Biochemist: An arginine on the helix of small ubiquitin-related modifier, our target, meets both acidic and hydrophobic side chains of a 64-residue minibinder.

The target is: MADGKAKEGVKTENNEHINLKVAGQDGSVVQFKIKRHTPLSKLMKAYCERQGLSMRQIRFRFDGQPINETDTPSQLEMEDEDTIDVFQQQTGGSPL

The starting binder is: SSPAEEEEKRRLRRMRRILARMLQTLERMIAAETDGGLRRMYQRIAAIHERAFLAAFTRLDLLD

Folding the sequences together gives this model.
């Protein structure tokens, strides 16, 4: 087995999980480690649990595009240390 | 998945829920605290709990 700094291809082969940052508008960042084939809904639900928010209160975007419940990191071609952005959704009261 | 794995998943989900609530409380305490030394202490405690929350998430992901 080649050493760590000589194994450029090994990190790709061993990279079943990637680290994704979830960035709130308040500047907060929560970093999740998730498999490339896991639906991002799992991460989004865990984020809401961590923050004490409901999925109705916020929306998640990657590269400016909404993330769908069945999207996976591999399907969206996410790479390690990529950032998911969180935005407030206009709630039922329409705060304008 | 095995019965043992299903039991571990249940424990991890419960632990993750408890950690999230503790973190939410710690964050309110940090936001309200005016003493810099005490605030830094709360922040260190929160960091430990956040690492545990995220580890539980990743372990659940591995078991699924």
């Amino acid at each position: 087995m080649a050493d760590g700094k000589a194994k450029e291809g090994v990190k790709t082969e061993n990279n079943e999980h990637i680290n994704l940052k979830v960035a709130g508008q308040d500047g907060s960042v929560v970093q999740f480690k998730i498999k490339r084939h896991t639906p991002l809904s799992k991460l989004m639900k865990a984020y809401c649990e961590r923050q004490g928010l409901s999925m109705r209160q916020i929306r998640f975007r990657f590269d400016g595009q909404p993330i769908n419940e069945t999207d996976t990191p591999s399907q969206l071609e996410m790479e390690d240390e990529d950032t998911i952005d969180v935005f407030q959704q206009q709630t039922g009261g329409s705060p304008l | 998945s095995s019965p043992a794995e299903e039991e571990e998943k249940r424990r991890l989900r419960r632990m993750r829920r408890i950690l999230a609530r503790m973190l939410q409380t710690l964050e309110r305490m940090i936001a309200a605290e005016t003493d810099g030394g005490l605030r830094r202490m709360y922040q260190r405690i929160a960091a430990i709990h956040e690492r545990a929350f995220l580890a539980a998430f990743t372990r659940l992901d591995l078991l699924d």

Structural biologist: Every outcome here is computed from predicted structures, with nothing measured. Each mutant is compared with the parent, the best design so far, and only improvements are carried forward.

Biochemist: Binder D61, in helix 2, hydrogen-bonds to the target's K35 backbone and T38, and pairs with its K42. What does D61N do?

Structural biologist: Computed binding goes down. Asparagine only grazes T38 and K42, suggesting that this network depends on the carboxylate.

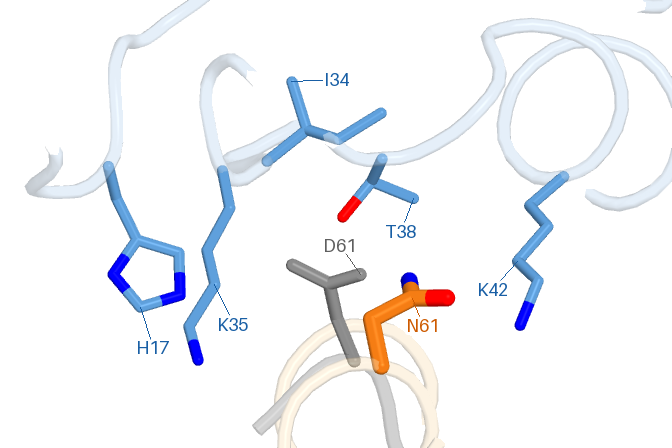
D61N near target K35, T38 and K42, with the old side chain gray, the new one orange and target residues blue. These views use one predicted model apiece and draw its polar contacts as dashes; the text follows the consensus of the predictions, so the two can differ.

Biochemist: In helix 1, binder L23 rests against target R50. What about L23F?

Structural biologist: Predicted affinity is far lower. No reliable pose emerges, so crowding by the ring is only a guess.

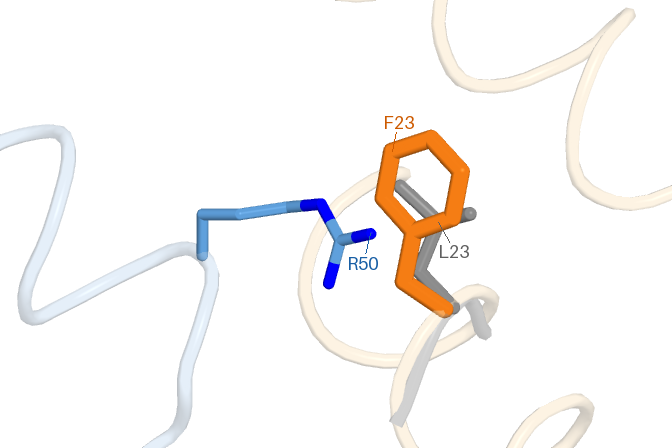
L23F beside target R50.

Biochemist: And L54S, where the helix 2 leucine lies on target strand residues Q31 and F32?

Structural biologist: The calculation strongly disfavors it. The binder's placement becomes uncertain; serine is probably too small and polar to cover that surface.

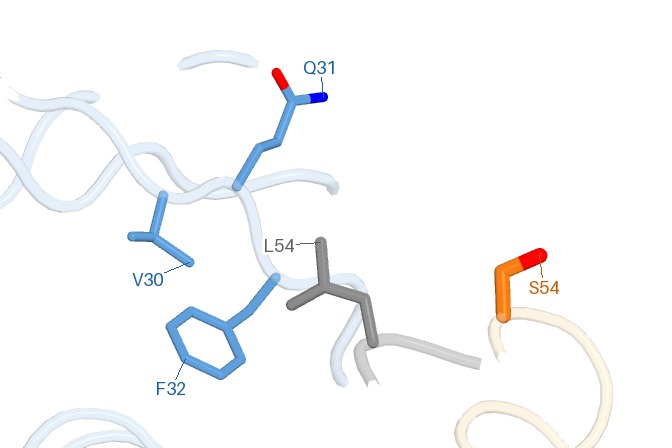
L54S with target V30, Q31 and F32.

Biochemist: Binder L62, late in helix 2, touches target H17. How does L62N fare?

Structural biologist: Computed binding goes up, and this mutant becomes the parent. Asparagine hydrogen-bonds to H17, which may suit the polar imidazole better, although a bond from binder D61's backbone to target K35 drops out.

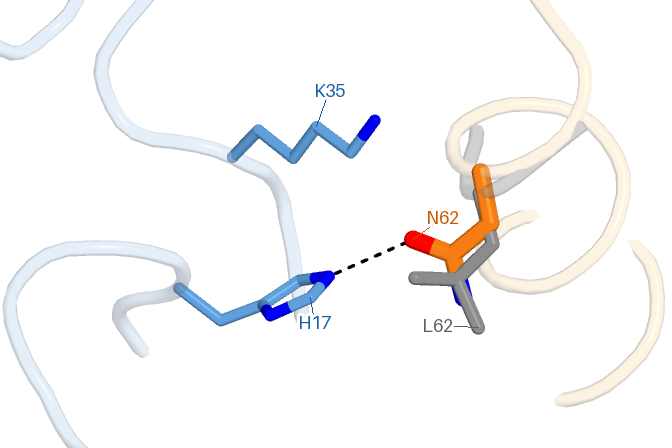
L62N near target H17 and K35.

Biochemist: E27D shortens a helix 1 acid that forms a salt bridge with target R50. What happens?

Structural biologist: Predicted affinity is higher, so the parent is now E27D/L62N. The bridge persists, leaving the gain unexplained by contacts, though a shorter side chain may have less flexibility to lose.

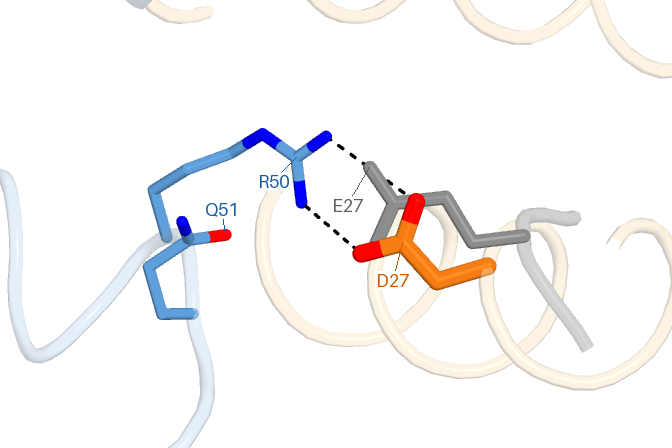
E27D with target R50 and Q51.

Biochemist: Binder F53, in helix 2, sits against target A46 and R50. What about F53W?

Structural biologist: It is predicted to be damaging. Tryptophan also reaches target V30 and F32, but binder R16, Q24 and L54 each lose a contact. The larger ring may displace its neighbors.

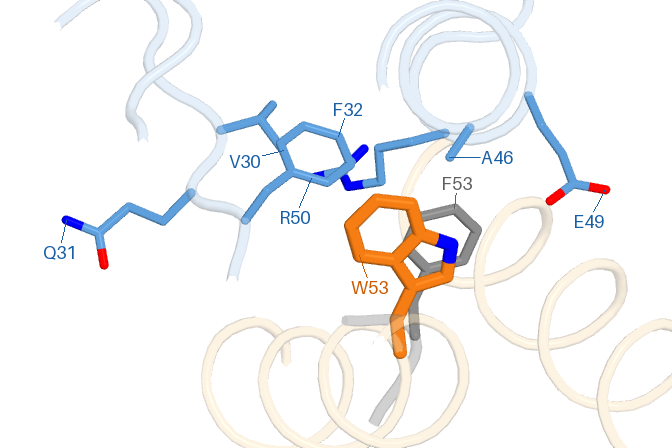
F53W among target V30, F32, A46 and R50.

Biochemist: What if L23D replaces the leucine lying on target R50 with an acid?

Structural biologist: Computed binding drops sharply. There is no dependable pose to inspect, but this position may need nonpolar contact with the arginine more than an opposite charge.

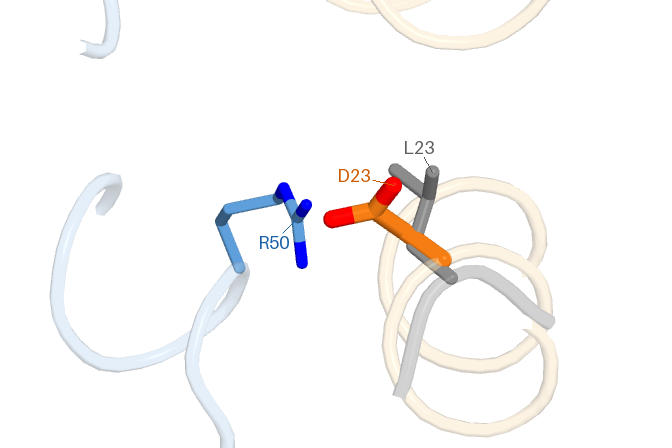
L23D beside target R50.

Biochemist: Binder F57, in helix 2, nestles among target F32, I34, K42, L43 and A46. How does F57L do?

Structural biologist: Predicted affinity is much lower. Leucine reaches only F32 and A46, and binder R16, F53 and L54 also lose contacts. It probably underfills the groove between the target's strand and helix.

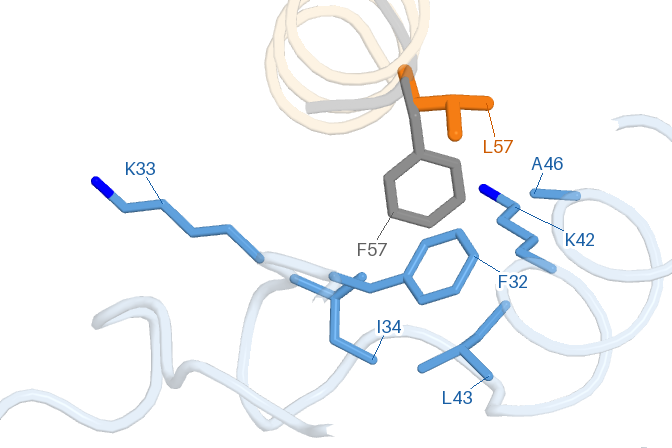
F57L among target F32, I34, K42, L43 and A46.

Biochemist: In this parent, L54 covers target V30, Q31 and F32. What does L54N do?

Structural biologist: The calculation disfavors it. Asparagine hydrogen-bonds to the Q31 backbone, and binder E50 and F53 gain packing, but apparently that cannot replace leucine's hydrophobic cover, consistent with the serine result.

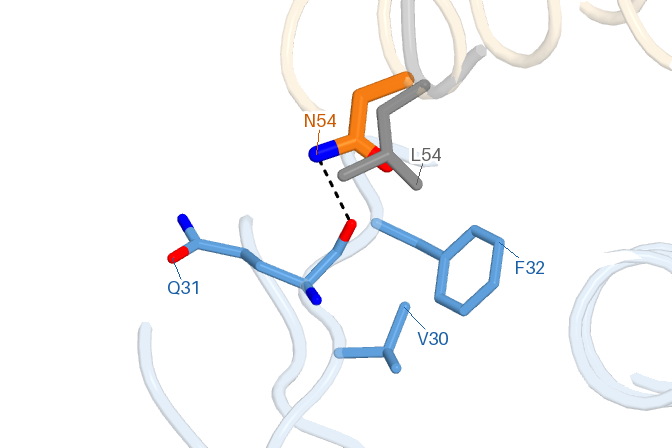
L54N with target V30, Q31 and F32.

Biochemist: And D61Y, replacing the aspartate that links to target K35, T38 and K42?

Structural biologist: It is predicted to be very damaging. Tyrosine leans on T38 and K42, but the hydrogen bonds and salt bridge vanish. Packing seems a poor substitute at this polar spot.

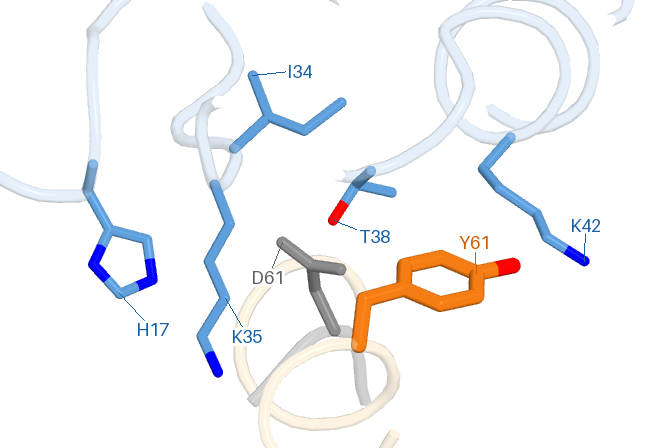
D61Y near target K35, T38 and K42.

Biochemist: How about D61S, putting a small hydroxyl into that same network?

Structural biologist: Computed binding goes down. Serine merely brushes T38. All three replacements lose the polar links, which points to a need for aspartate's charge and geometry.

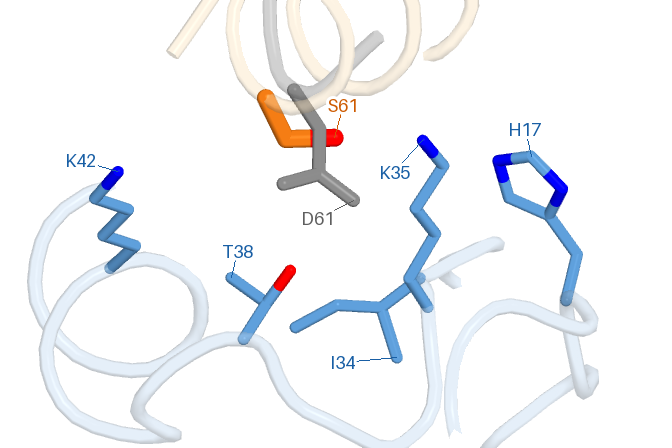
D61S near target K35, T38 and K42.

Biochemist: L23I swaps the leucine on target R50 for its isomer. What is the result?

Structural biologist: Predicted affinity is lower. Isoleucine hardly reaches R50, perhaps because it branches nearer the backbone. Shape appears to matter alongside hydrophobicity.

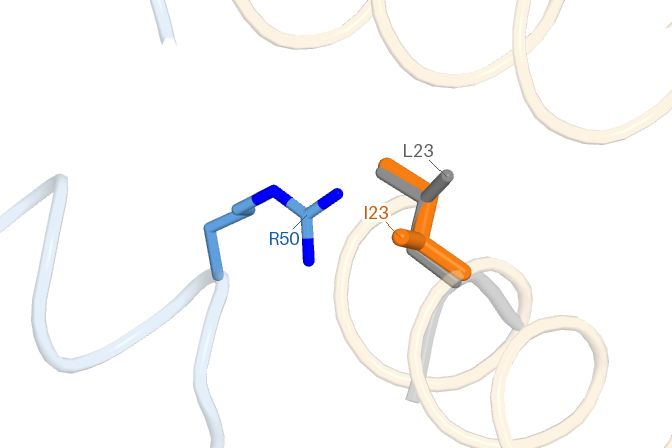
L23I beside target R50.

Biochemist: Binder Q24, in helix 1, hydrogen-bonds to the target's E49 backbone and touches its Q51 and G52. What about Q24K?

Structural biologist: That mutation is strongly disfavored by the calculation. Lysine finds no lasting contact, and binder R16 leaves target A46, though binder E50 gains packing on target R50. A neutral amide probably suits the end of the target's helix better.

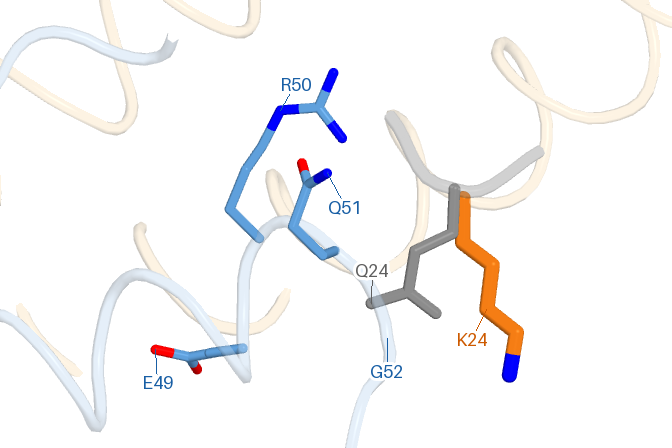
Q24K near target E49, Q51 and G52.

Biochemist: And Q24S, a shorter neutral residue facing that same backbone?

Structural biologist: Here computed binding goes down. Serine makes no stable contact, probably for lack of reach. Binder L54 also loses target Q31, and binder D61 its bridge to target K42.

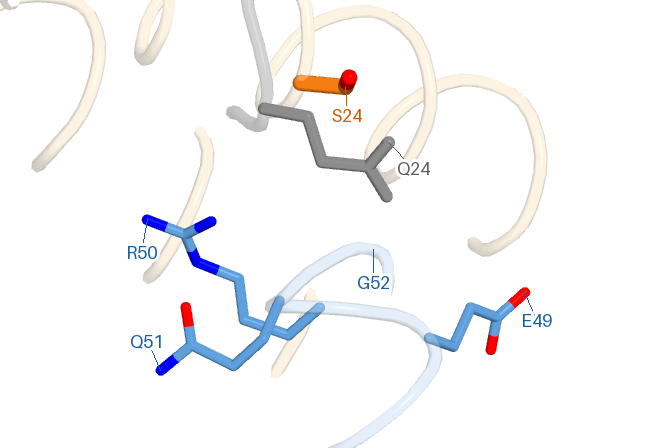
Q24S near target E49, Q51 and G52.

Biochemist: How does L23F behave in the E27D/L62N parent, where the leucine still meets target R50?

Structural biologist: Again, predicted affinity is far lower, with no trustworthy pose. Shortening the nearby binder acid does not seem to accommodate the ring.

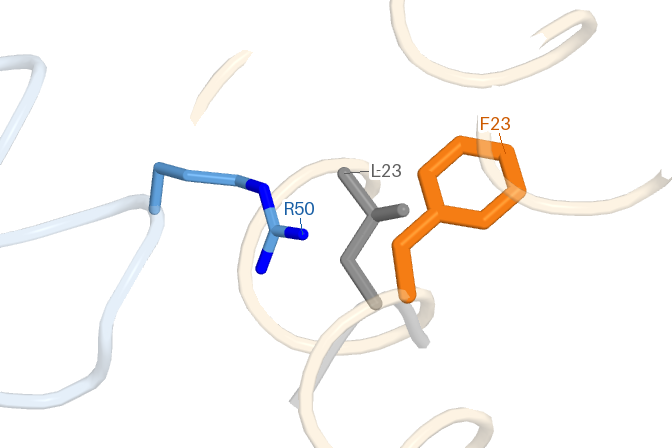
L23F with target R50.

Biochemist: The binder's terminal D64 forms a salt bridge with target K42. What does D64W do?

Structural biologist: Computed binding falls steeply. Tryptophan finds no consistent partner, and binder D61 also loses its bridge to K42. The terminal acid may help hold this end of the binder in place.

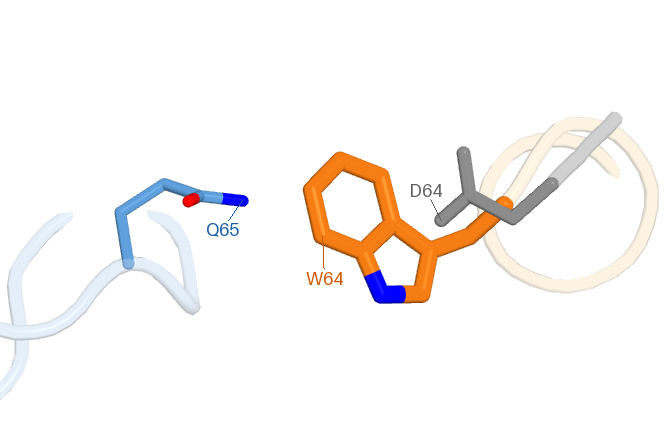
D64W with target Q65.

Biochemist: Binder E50, in helix 2, pairs with target R50. How does E50V fare?

Structural biologist: It is predicted to be highly damaging. Valine scarcely contacts R50; binder F53 gains target F32, while binder R16 loses target A46. The missing salt bridge is the likeliest cause.

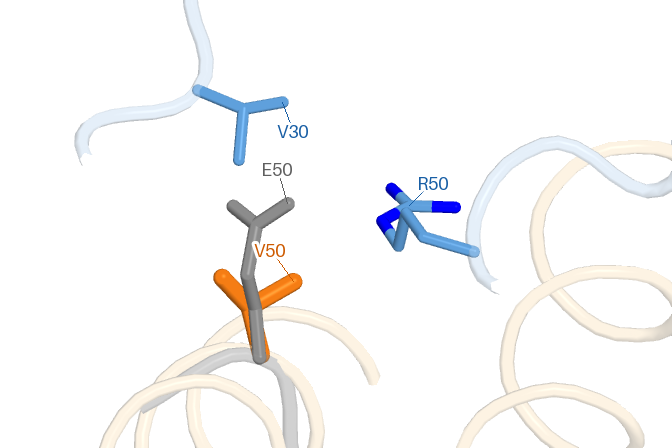
E50V near target V30 and R50.

Biochemist: Binder R16, in helix 1, lies against target A46 and bridges to target E49. What about R16M?

Structural biologist: It is predicted to be advantageous and is kept. Methionine only skims A46 and E49, and binder D61 loses its bridge to target K42, so the contacts do not explain the gain.

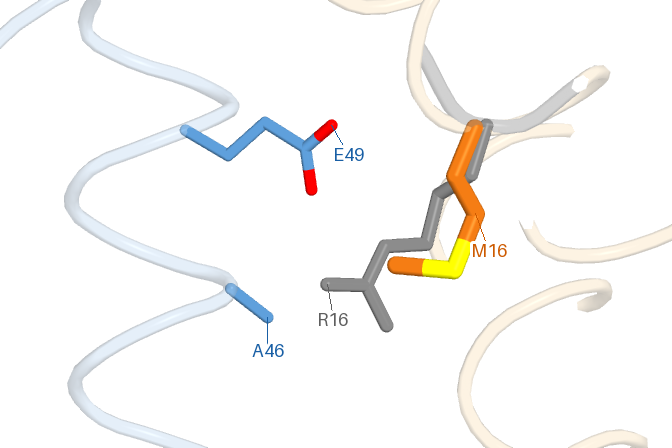
R16M near target A46 and E49.

Biochemist: Which design comes out best overall?

Structural biologist: R16M/E27D/L62N, with a confidently modelled interface and far higher predicted affinity than the start.

Its sequence is: SSPAEEEEKRRLRRMMRILARMLQTLDRMIAAETDGGLRRMYQRIAAIHERAFLAAFTRLDNLD

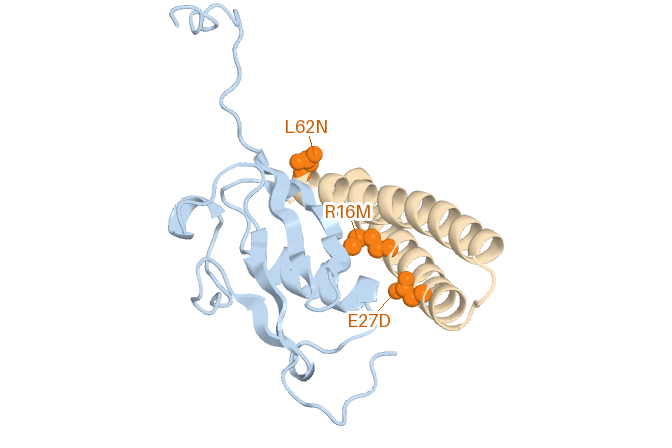
The final complex, with the target pale blue, the binder pale orange and the side chains changed by R16M/E27D/L62N as orange spheres.

Biochemist: So what does this target want from a binder?

Structural biologist: The predictions favor a hydrophobic center with well-fitted side chains. Binder F57 fills the groove between strand and helix, L54 covers target V30 to F32, and binder F53 and L23 lie against target R50. That arginine also takes two binder acids, D27 and E50, with aspartate preferred to glutamate at 27.

Around the center, they favor specific polar partners: binder Q24 for the target's E49 backbone, D61 for its K35 backbone and T38, N62 for its H17, and D64 for its K42. Not every salt bridge is needed, since methionine is favored over arginine at binder position 16.

The calculations argue against shrinking binder F57 to leucine, enlarging F53 to tryptophan, making L54 polar, or changing the shape or charge of L23. They also disfavor trading the Q24 amide for lysine or serine, and removing the binder's acids at 50, 61 or 64.